The target is a colicin D immunity protein domain-containing protein from Snodgrassella; the sequence shown may be a single domain of it.

Target sequence: MLKDNEEITISGENLIDALSIIEFFLISFKNITRYYYDNVYPDIDRVGYEKEIARFIDNKHLIQELARLRAILSENFNDELGIDDMDDIERAMEKIKYWEKPGD

Starting minibinder sequence: SELERAGRRISSTLIWKIAYELQKRVAEEELEPEDYEAAAEELLAEAGLSPRHRALGRVFLRFSIAELKRQAAIDEAQQ

Structure prediction before any mutation:
Amino acid sequence: MLKDNEEITISGENLIDALSIIEFFLISFKNITRYYYDNVYPDIDRVGYEKEIARFIDNKHLIQELARLRAILSENFNDELGIDDMDDIERAMEKIKYWEKPGD
Amino acid sequence: SELERAGRRISSTLIWKIAYELQKRVAEEELEPEDYEAAAEELLAEAGLSPRHRALGRVFLRFSIAELKRQAAIDEAQQ
């Protein structure tokens, strides 16, 4: 890891923007889960829950907002490539095991 | 010998910044999906990338562009 990247300074304004993205989705998902568990008992409306989650992901542009969050958090890193052709963040992210289509 | 030909190398962080800038431009200018590749090209040029690096940037941005097109189709279907 580059010396520059051992400690990263981010503006309070940018950090609040990042936290706002997290808070919005975290609380919204908790509210959806609570509604479909607490308010449609005894037959938990699993179909309604699944539809609401998918609709929420699509209507609130979750994928685009996660990309915005990533851009905010990575903005001030020094992105110089090492001899392995990776910057520090890319090298760290290689550990992540992403979802894969079942059957592989 | 070794290729200081960093032309094959673009940092992921730079690509992520450009992808987010594309996402912002699409929303703010209300671009149509057929214009996304052209907007991406303008952003790559604005980032100061050489023609060679812009070609690599286009390859790396393909997922971002495809996602923007998918979302635009979803948004249109919900009108």

All structures and binding outcomes described here are computed predictions, and none has been measured.

The first variant is S11P+Y20Q+Q78H. In the starting binder, loop residue S11 hydrogen-bonds to target D79 and lies against it and D87, Y20 in helix 2 rests on target R68 and A71, and Q78 in helix 4 hydrogen-bonds to target N59. The combination is predicted to be deleterious, so the starting design remains the incumbent. The variant cannot be placed reliably on the target. Losing the aromatic surface of Y20 is a plausible cause, but the three effects cannot be separated.

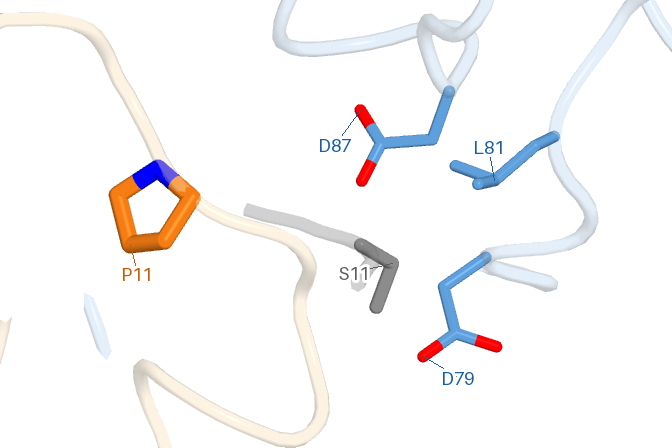
S11P laid onto the earlier design's pose, with the old side chain in gray, the new one in orange and target D79, L81 and D87 in blue. The close-ups each come from a single predicted structure, whose polar contacts are dashed; the text follows the consensus of the predictions, so the two can differ.

E76R reverses the charge of a helix 4 residue that has no lasting contact with the target. The substitution is predicted to be neutral and is not kept. The arginine finds no steady partner either, which probably explains why its charge matters little, although binder T13 does lose its contact with target S74.

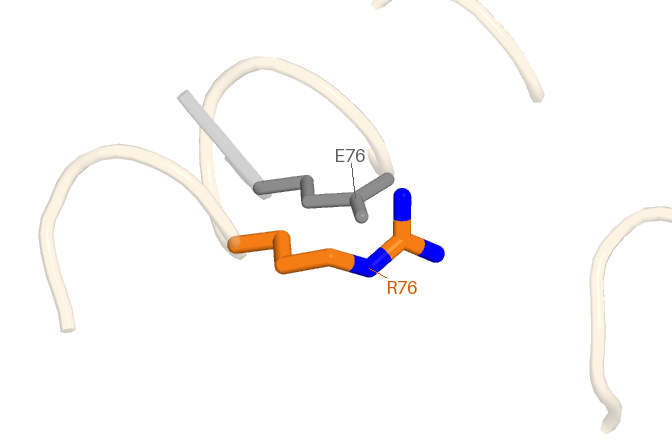
E76R, with no target residue near enough to draw.

In R9E+K17I+L68K, binder loop residue R9 only grazes target L81 and D85, K17 in helix 2 has no steady partner, and L68 in helix 4 sits against target Q64. The prediction is strongly deleterious, and the variant is discarded. No dependable bound structure emerges, so the contacts cannot show which substitution does the harm.

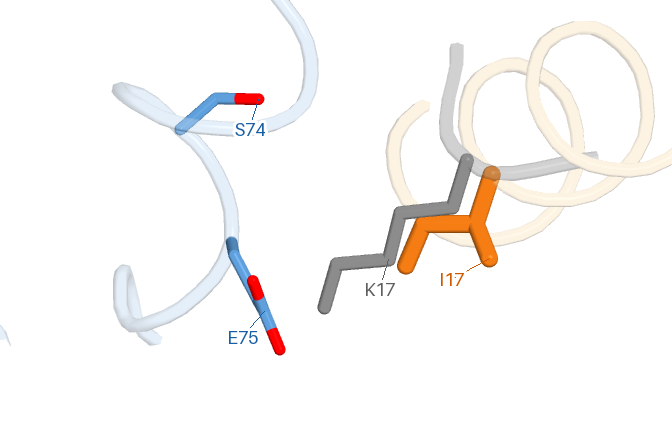
K17I laid onto the earlier design's pose, near target S74 and E75.

H53Q+E76R+Q78R changes three residues of helix 4, of which only Q78 has a steady contact, its hydrogen bond to target N59. This variant is predicted to be beneficial and becomes the incumbent, carrying all three substitutions forward. Binder R78 keeps the hydrogen bond and also lies against N59, while Q53 and R76 make no lasting contact. The longer side chain at 78 may supply the gain, since E76R alone is neutral, but a contribution from H53Q cannot be excluded.

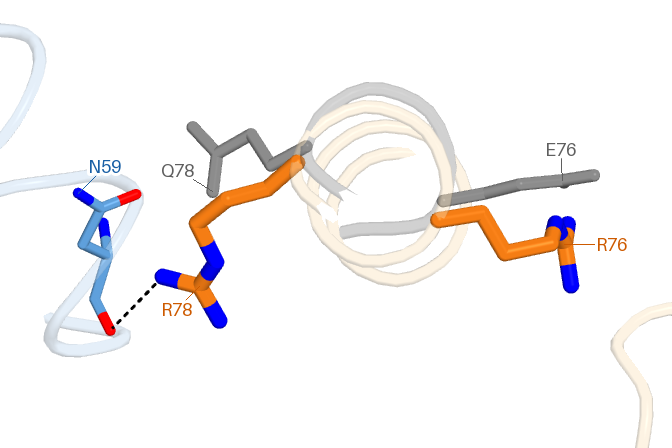
Q78R and E76R, with target N59.

Next comes R8M+W16D+Q71N. Binder R8 in helix 1 brushes target L81, and W16 in helix 2 rests on target R70, S74 and I89. Q71 in helix 4 hydrogen-bonds to the backbone of target D58 and to target H61, which it also lies against. Together the substitutions are predicted to be strongly deleterious, and the incumbent stands. The bound arrangement is uncertain. Replacing a large indole with a small charged group probably removes important packing, and the shorter asparagine may not reach the partners of Q71, but neither is tested alone.

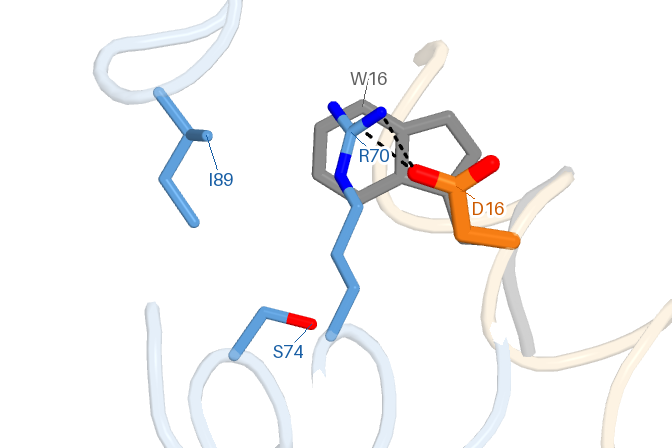
W16D, with target R70, S74 and I89.

L14K replaces a helix 2 leucine that only just reaches target D79. Predicted to be beneficial, it joins the incumbent. The lysine settles against D79 and the binder shifts. Binder R8 gains a salt bridge to target E100, R9 meets target Y98, and S11 leaves D79 for target M93, while S12 loses its backbone hydrogen bond to target D87. A positive side chain likely suits this acidic patch better than leucine does, though the gain may be spread across the new arrangement.

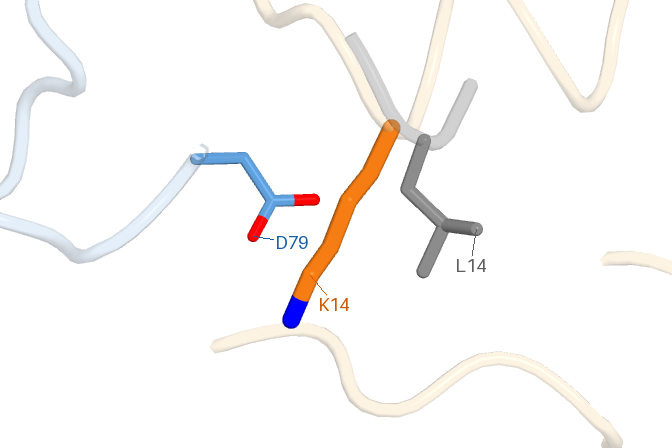
L14K beside target D79.

K17N+L68M+R78E alters two marginal contacts, binder K17 with target E75 and D79 and binder L68 with target Q64. It also replaces R78, which lies along target N59 and hydrogen-bonds to its side chain and backbone. The set is predicted to be deleterious and is dropped. E78 still touches N59 but forms no hydrogen bond, N17 skims target S74, and M68 has no steady partner. Binder S11 gains a backbone hydrogen bond to target R70, but W16 loses target S74, I89 and M93. The losses at either 78 or 16 could account for the result.

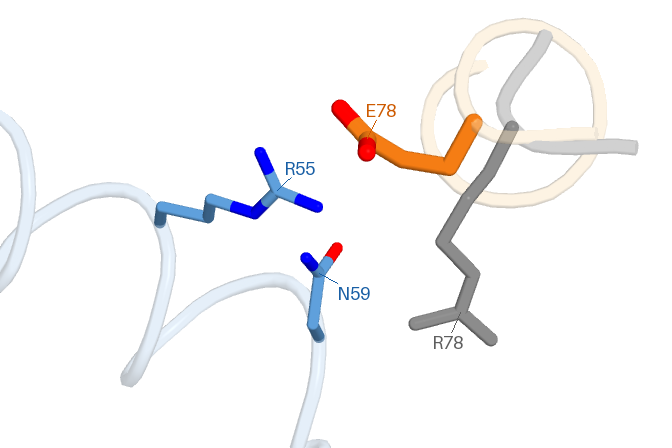
R78E, with target R55 and N59.

R52E acts on a helix 4 arginine that, in the incumbent, forms a salt bridge with target E90, lies against target D85 and hydrogen-bonds to its backbone. The charge reversal is predicted to be deleterious, so R52 stays. The glutamate holds no steady contact, probably because the two acidic residues repel it. The binder also shifts, losing the contacts with target E100, Y98 and M93 that came with L14K, as S11 returns to target D79 and R9 pairs with D85.

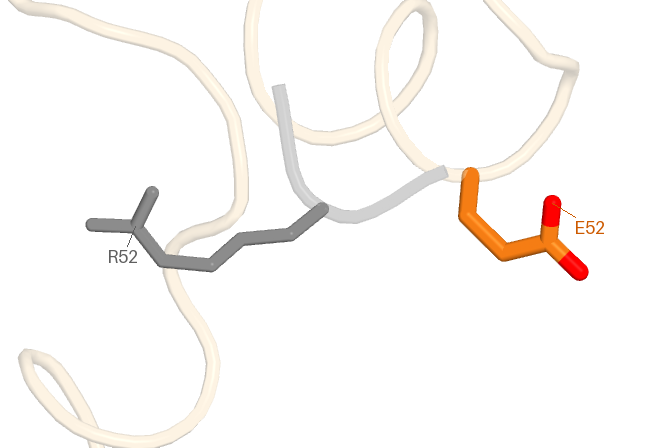
R52E, with the old binder laid onto the new pose and no target residue near enough to draw.

D75H replaces the helix 4 aspartate that hydrogen-bonds to target H61. The predicted effect is deleterious, and the incumbent is unchanged. The new histidine makes no lasting contact. A compact carboxylate appears to be a better partner for H61 than a second imidazole ring is.

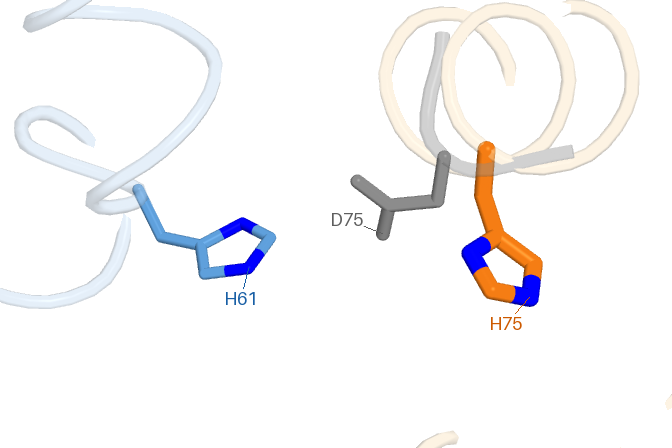
D75H beside target H61.

K14Q puts an uncharged polar residue in place of the lysine resting on target D79. It is predicted to be deleterious, and lysine is retained. The glutamine hardly reaches D79, and the binder moves, with R9 turning to target D85 as the contacts with target E100, Y98 and M93 are lost. Since both leucine and glutamine fall short of lysine, positive charge seems to matter here more than polarity alone.

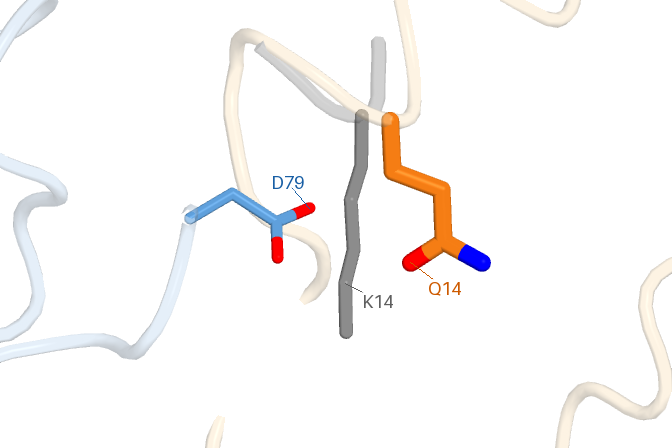
K14Q beside target D79.

Y20W enlarges the aromatic residue lying on target R68 and A71. This substitution is predicted to be deleterious and is set aside. Tryptophan touches the same residues, so the contacts do not explain the difference. The larger ring may fit less well, or the tyrosine hydroxyl may be useful.

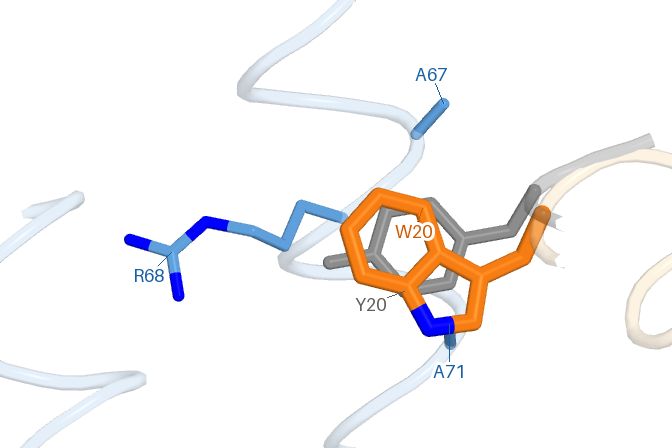
Y20W, with target A67, R68 and A71.

Y20E offers the same patch, target R68 and A71, an acidic side chain. Here the prediction is strongly deleterious, and Y20 remains. Glutamate reaches both residues but forms no salt bridge with R68. That it fares worse than tryptophan suggests the site favors a broad ring over the alanine and the arginine's side chain, more than it favors an opposite charge.

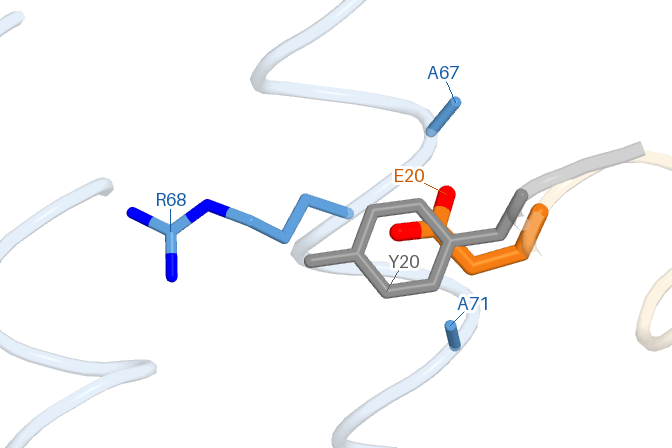
Y20E, with target A67, R68 and A71.

I10S changes a binder loop residue in glancing contact with target E90. It is predicted to be beneficial, and the variant becomes the incumbent. The serine itself only skims target M93 and Y98, but binder T13 now nestles against target D87 and I89, while S11 loses M93. The benefit may be indirect, with a smaller, polar loop residue letting the start of helix 2 sit more snugly.

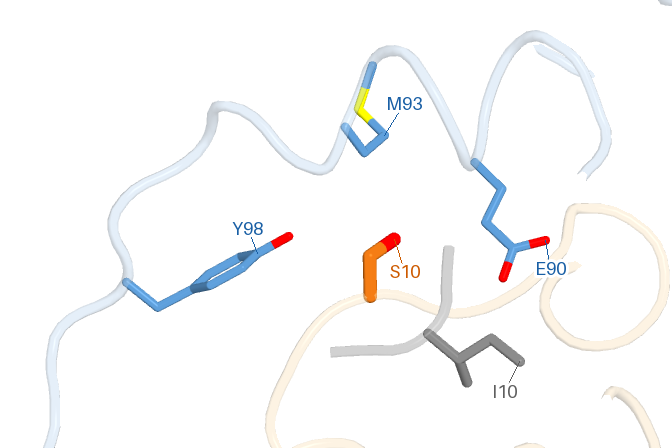
I10S, with target E90, M93 and Y98.

R9S+Q23Y+R78E involves three separate sites. Binder R9 lies on target Y98 and forms a salt bridge with target E100, Q23 in helix 2 touches target Q64 and hydrogen-bonds to its backbone, and R78 touches and hydrogen-bonds to target N59. The variant is predicted to be strongly deleterious and is not adopted. All three positions keep some packing, and Y23 adds target A67, but the salt bridge and those hydrogen bonds disappear. Binder T13 also trades its packing against target D87 and I89 for D79, and S50 loses a hydrogen bond to target D85. The combined loss of polar interactions is a likely cause.

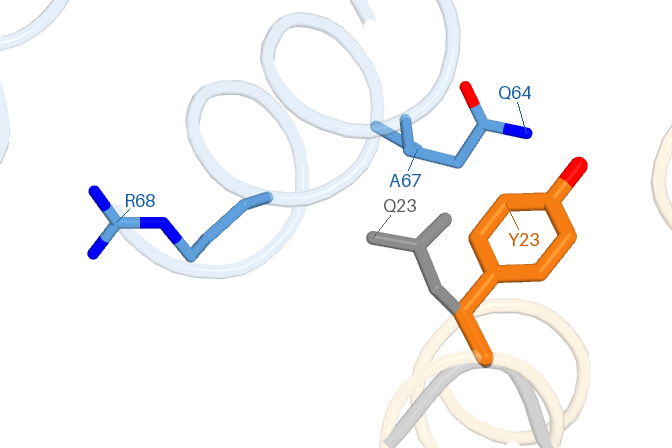
Q23Y, with target Q64, A67 and R68.

F60A removes a helix 4 ring that has only fleeting contact with target R70. The truncation is predicted to be deleterious, so F60 is kept. Alanine has no steady target contact, and binder S50 loses its hydrogen bond to target D85. With so little direct contact at stake, the phenylalanine may serve mainly to support the binder's own fold.

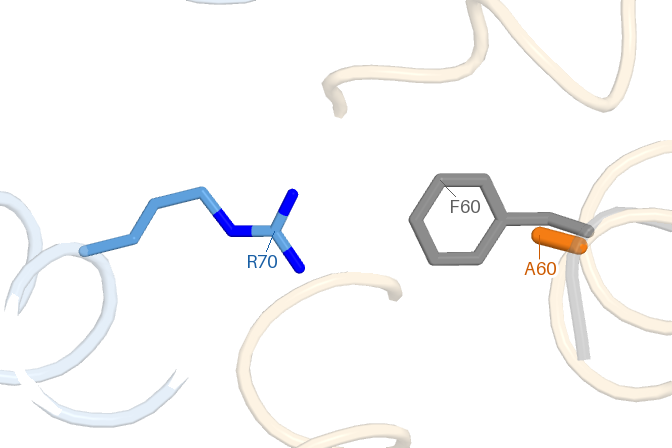
F60A near target R70.

Q53R lengthens, and adds charge to, a residue that now leans on target L81. It is predicted to be deleterious, leaving the incumbent in place. The arginine keeps L81 and adds salt bridges to target D85 and E90 and a hydrogen bond to the D85 backbone, while binder E67 gains a hydrogen bond to target Q64. However, binder S50 and R52 lose their hydrogen bonds to D85, and T13 no longer packs against target D87. The new arginine seems to compete for partners that its neighbors already serve.

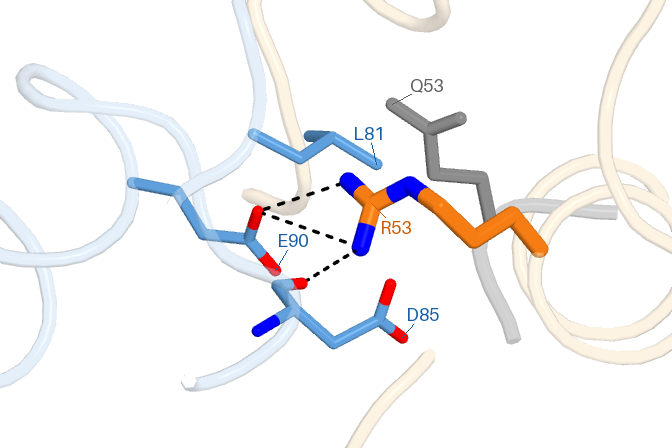
Q53R, with target L81, D85 and E90.

E67M puts a hydrophobic side chain where a helix 4 glutamate rests on target I63. The outcome is predicted to be strongly deleterious, and the substitution is rejected. Methionine touches both I63 and target Q64, so the local contacts offer no explanation. Farther away, binder T13 swaps its packing against target D87 and I89 for D79, and S50 loses its bond to target D85 as R52 gains a salt bridge there. The cost may lie in this wider rearrangement.

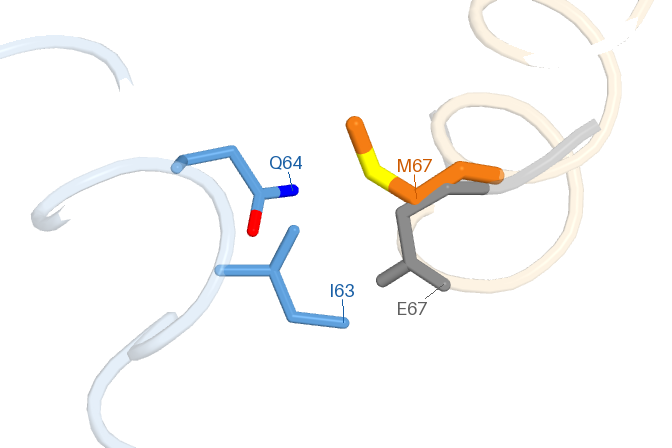
E67M, with target I63 and Q64.

S50D replaces the binder loop serine that hydrogen-bonds to target D85. It is predicted to be strongly deleterious, and serine stays. The aspartate merely brushes target L81, and binder R52 loses its salt bridge to target E90. Exchanging a hydrogen-bond donor for a negative charge probably repels D85 and unsettles the neighboring contacts.

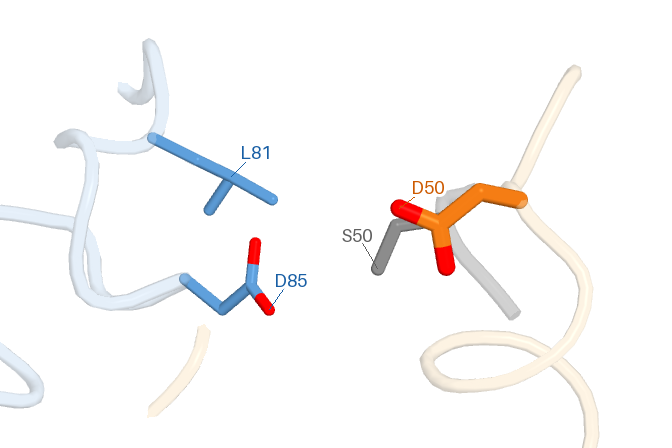
S50D, with target L81 and D85.

The best design overall is the starting binder with I10S+L14K+H53Q+E76R+Q78R. It is predicted to be a large improvement on the start, and its interface is modelled with confidence.

Final sequence: SELERAGRRSSSTKIWKIAYELQKRVAEEELEPEDYEAAAEELLAEAGLSPRQRALGRVFLRFSIAELKRQAAIDRARQ

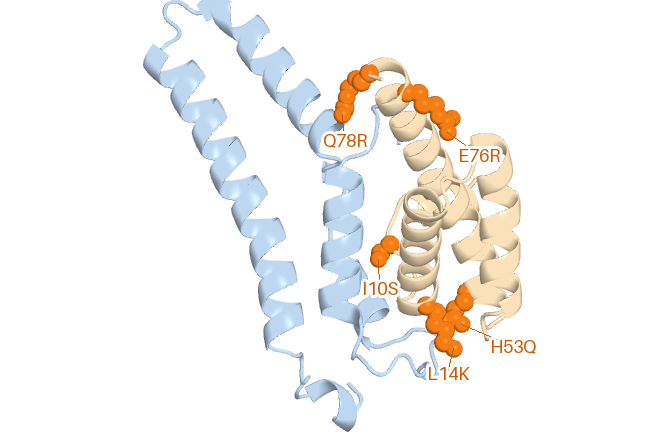
The whole final complex, with the target in pale blue, the binder in pale orange and the side chains that differ from the start as orange spheres.

Against the target's acidic surface, the predictions favor well-placed positive charges and hydrogen-bond donors. Single substitutions support binder K14 at target D79, S50 at target D85, and R52 at target D85 and E90. In the final model, binder R9 also pairs with target E100, K17 pairs with target D79, and T13 hydrogen-bonds to target D87. Serine is preferred to isoleucine at binder position 10.

On helix 2, the predictions favor aromatic packing: tyrosine at 20 over target R68 and A71, and probably tryptophan at 16 over target R70, S74, I89 and M93. The rest of the interface is mostly polar. Binder E67 at target I63 and D75 at target H61 each outperform the replacement tried. Binder Q23 at target Q64, Q71 at target D58 and H61, and R78 at target N59 supply hydrogen bonds, though they are varied only in combinations. The salt bridge from binder R70 to target D58 is untested.

The predictions argue against acidic residues at binder positions 20, 50 and 52, against removing the charge at 14, and against trimming F60 to alanine. They also disfavor substitutions such as Q53R and E67M, which add local contacts while established ones are lost elsewhere.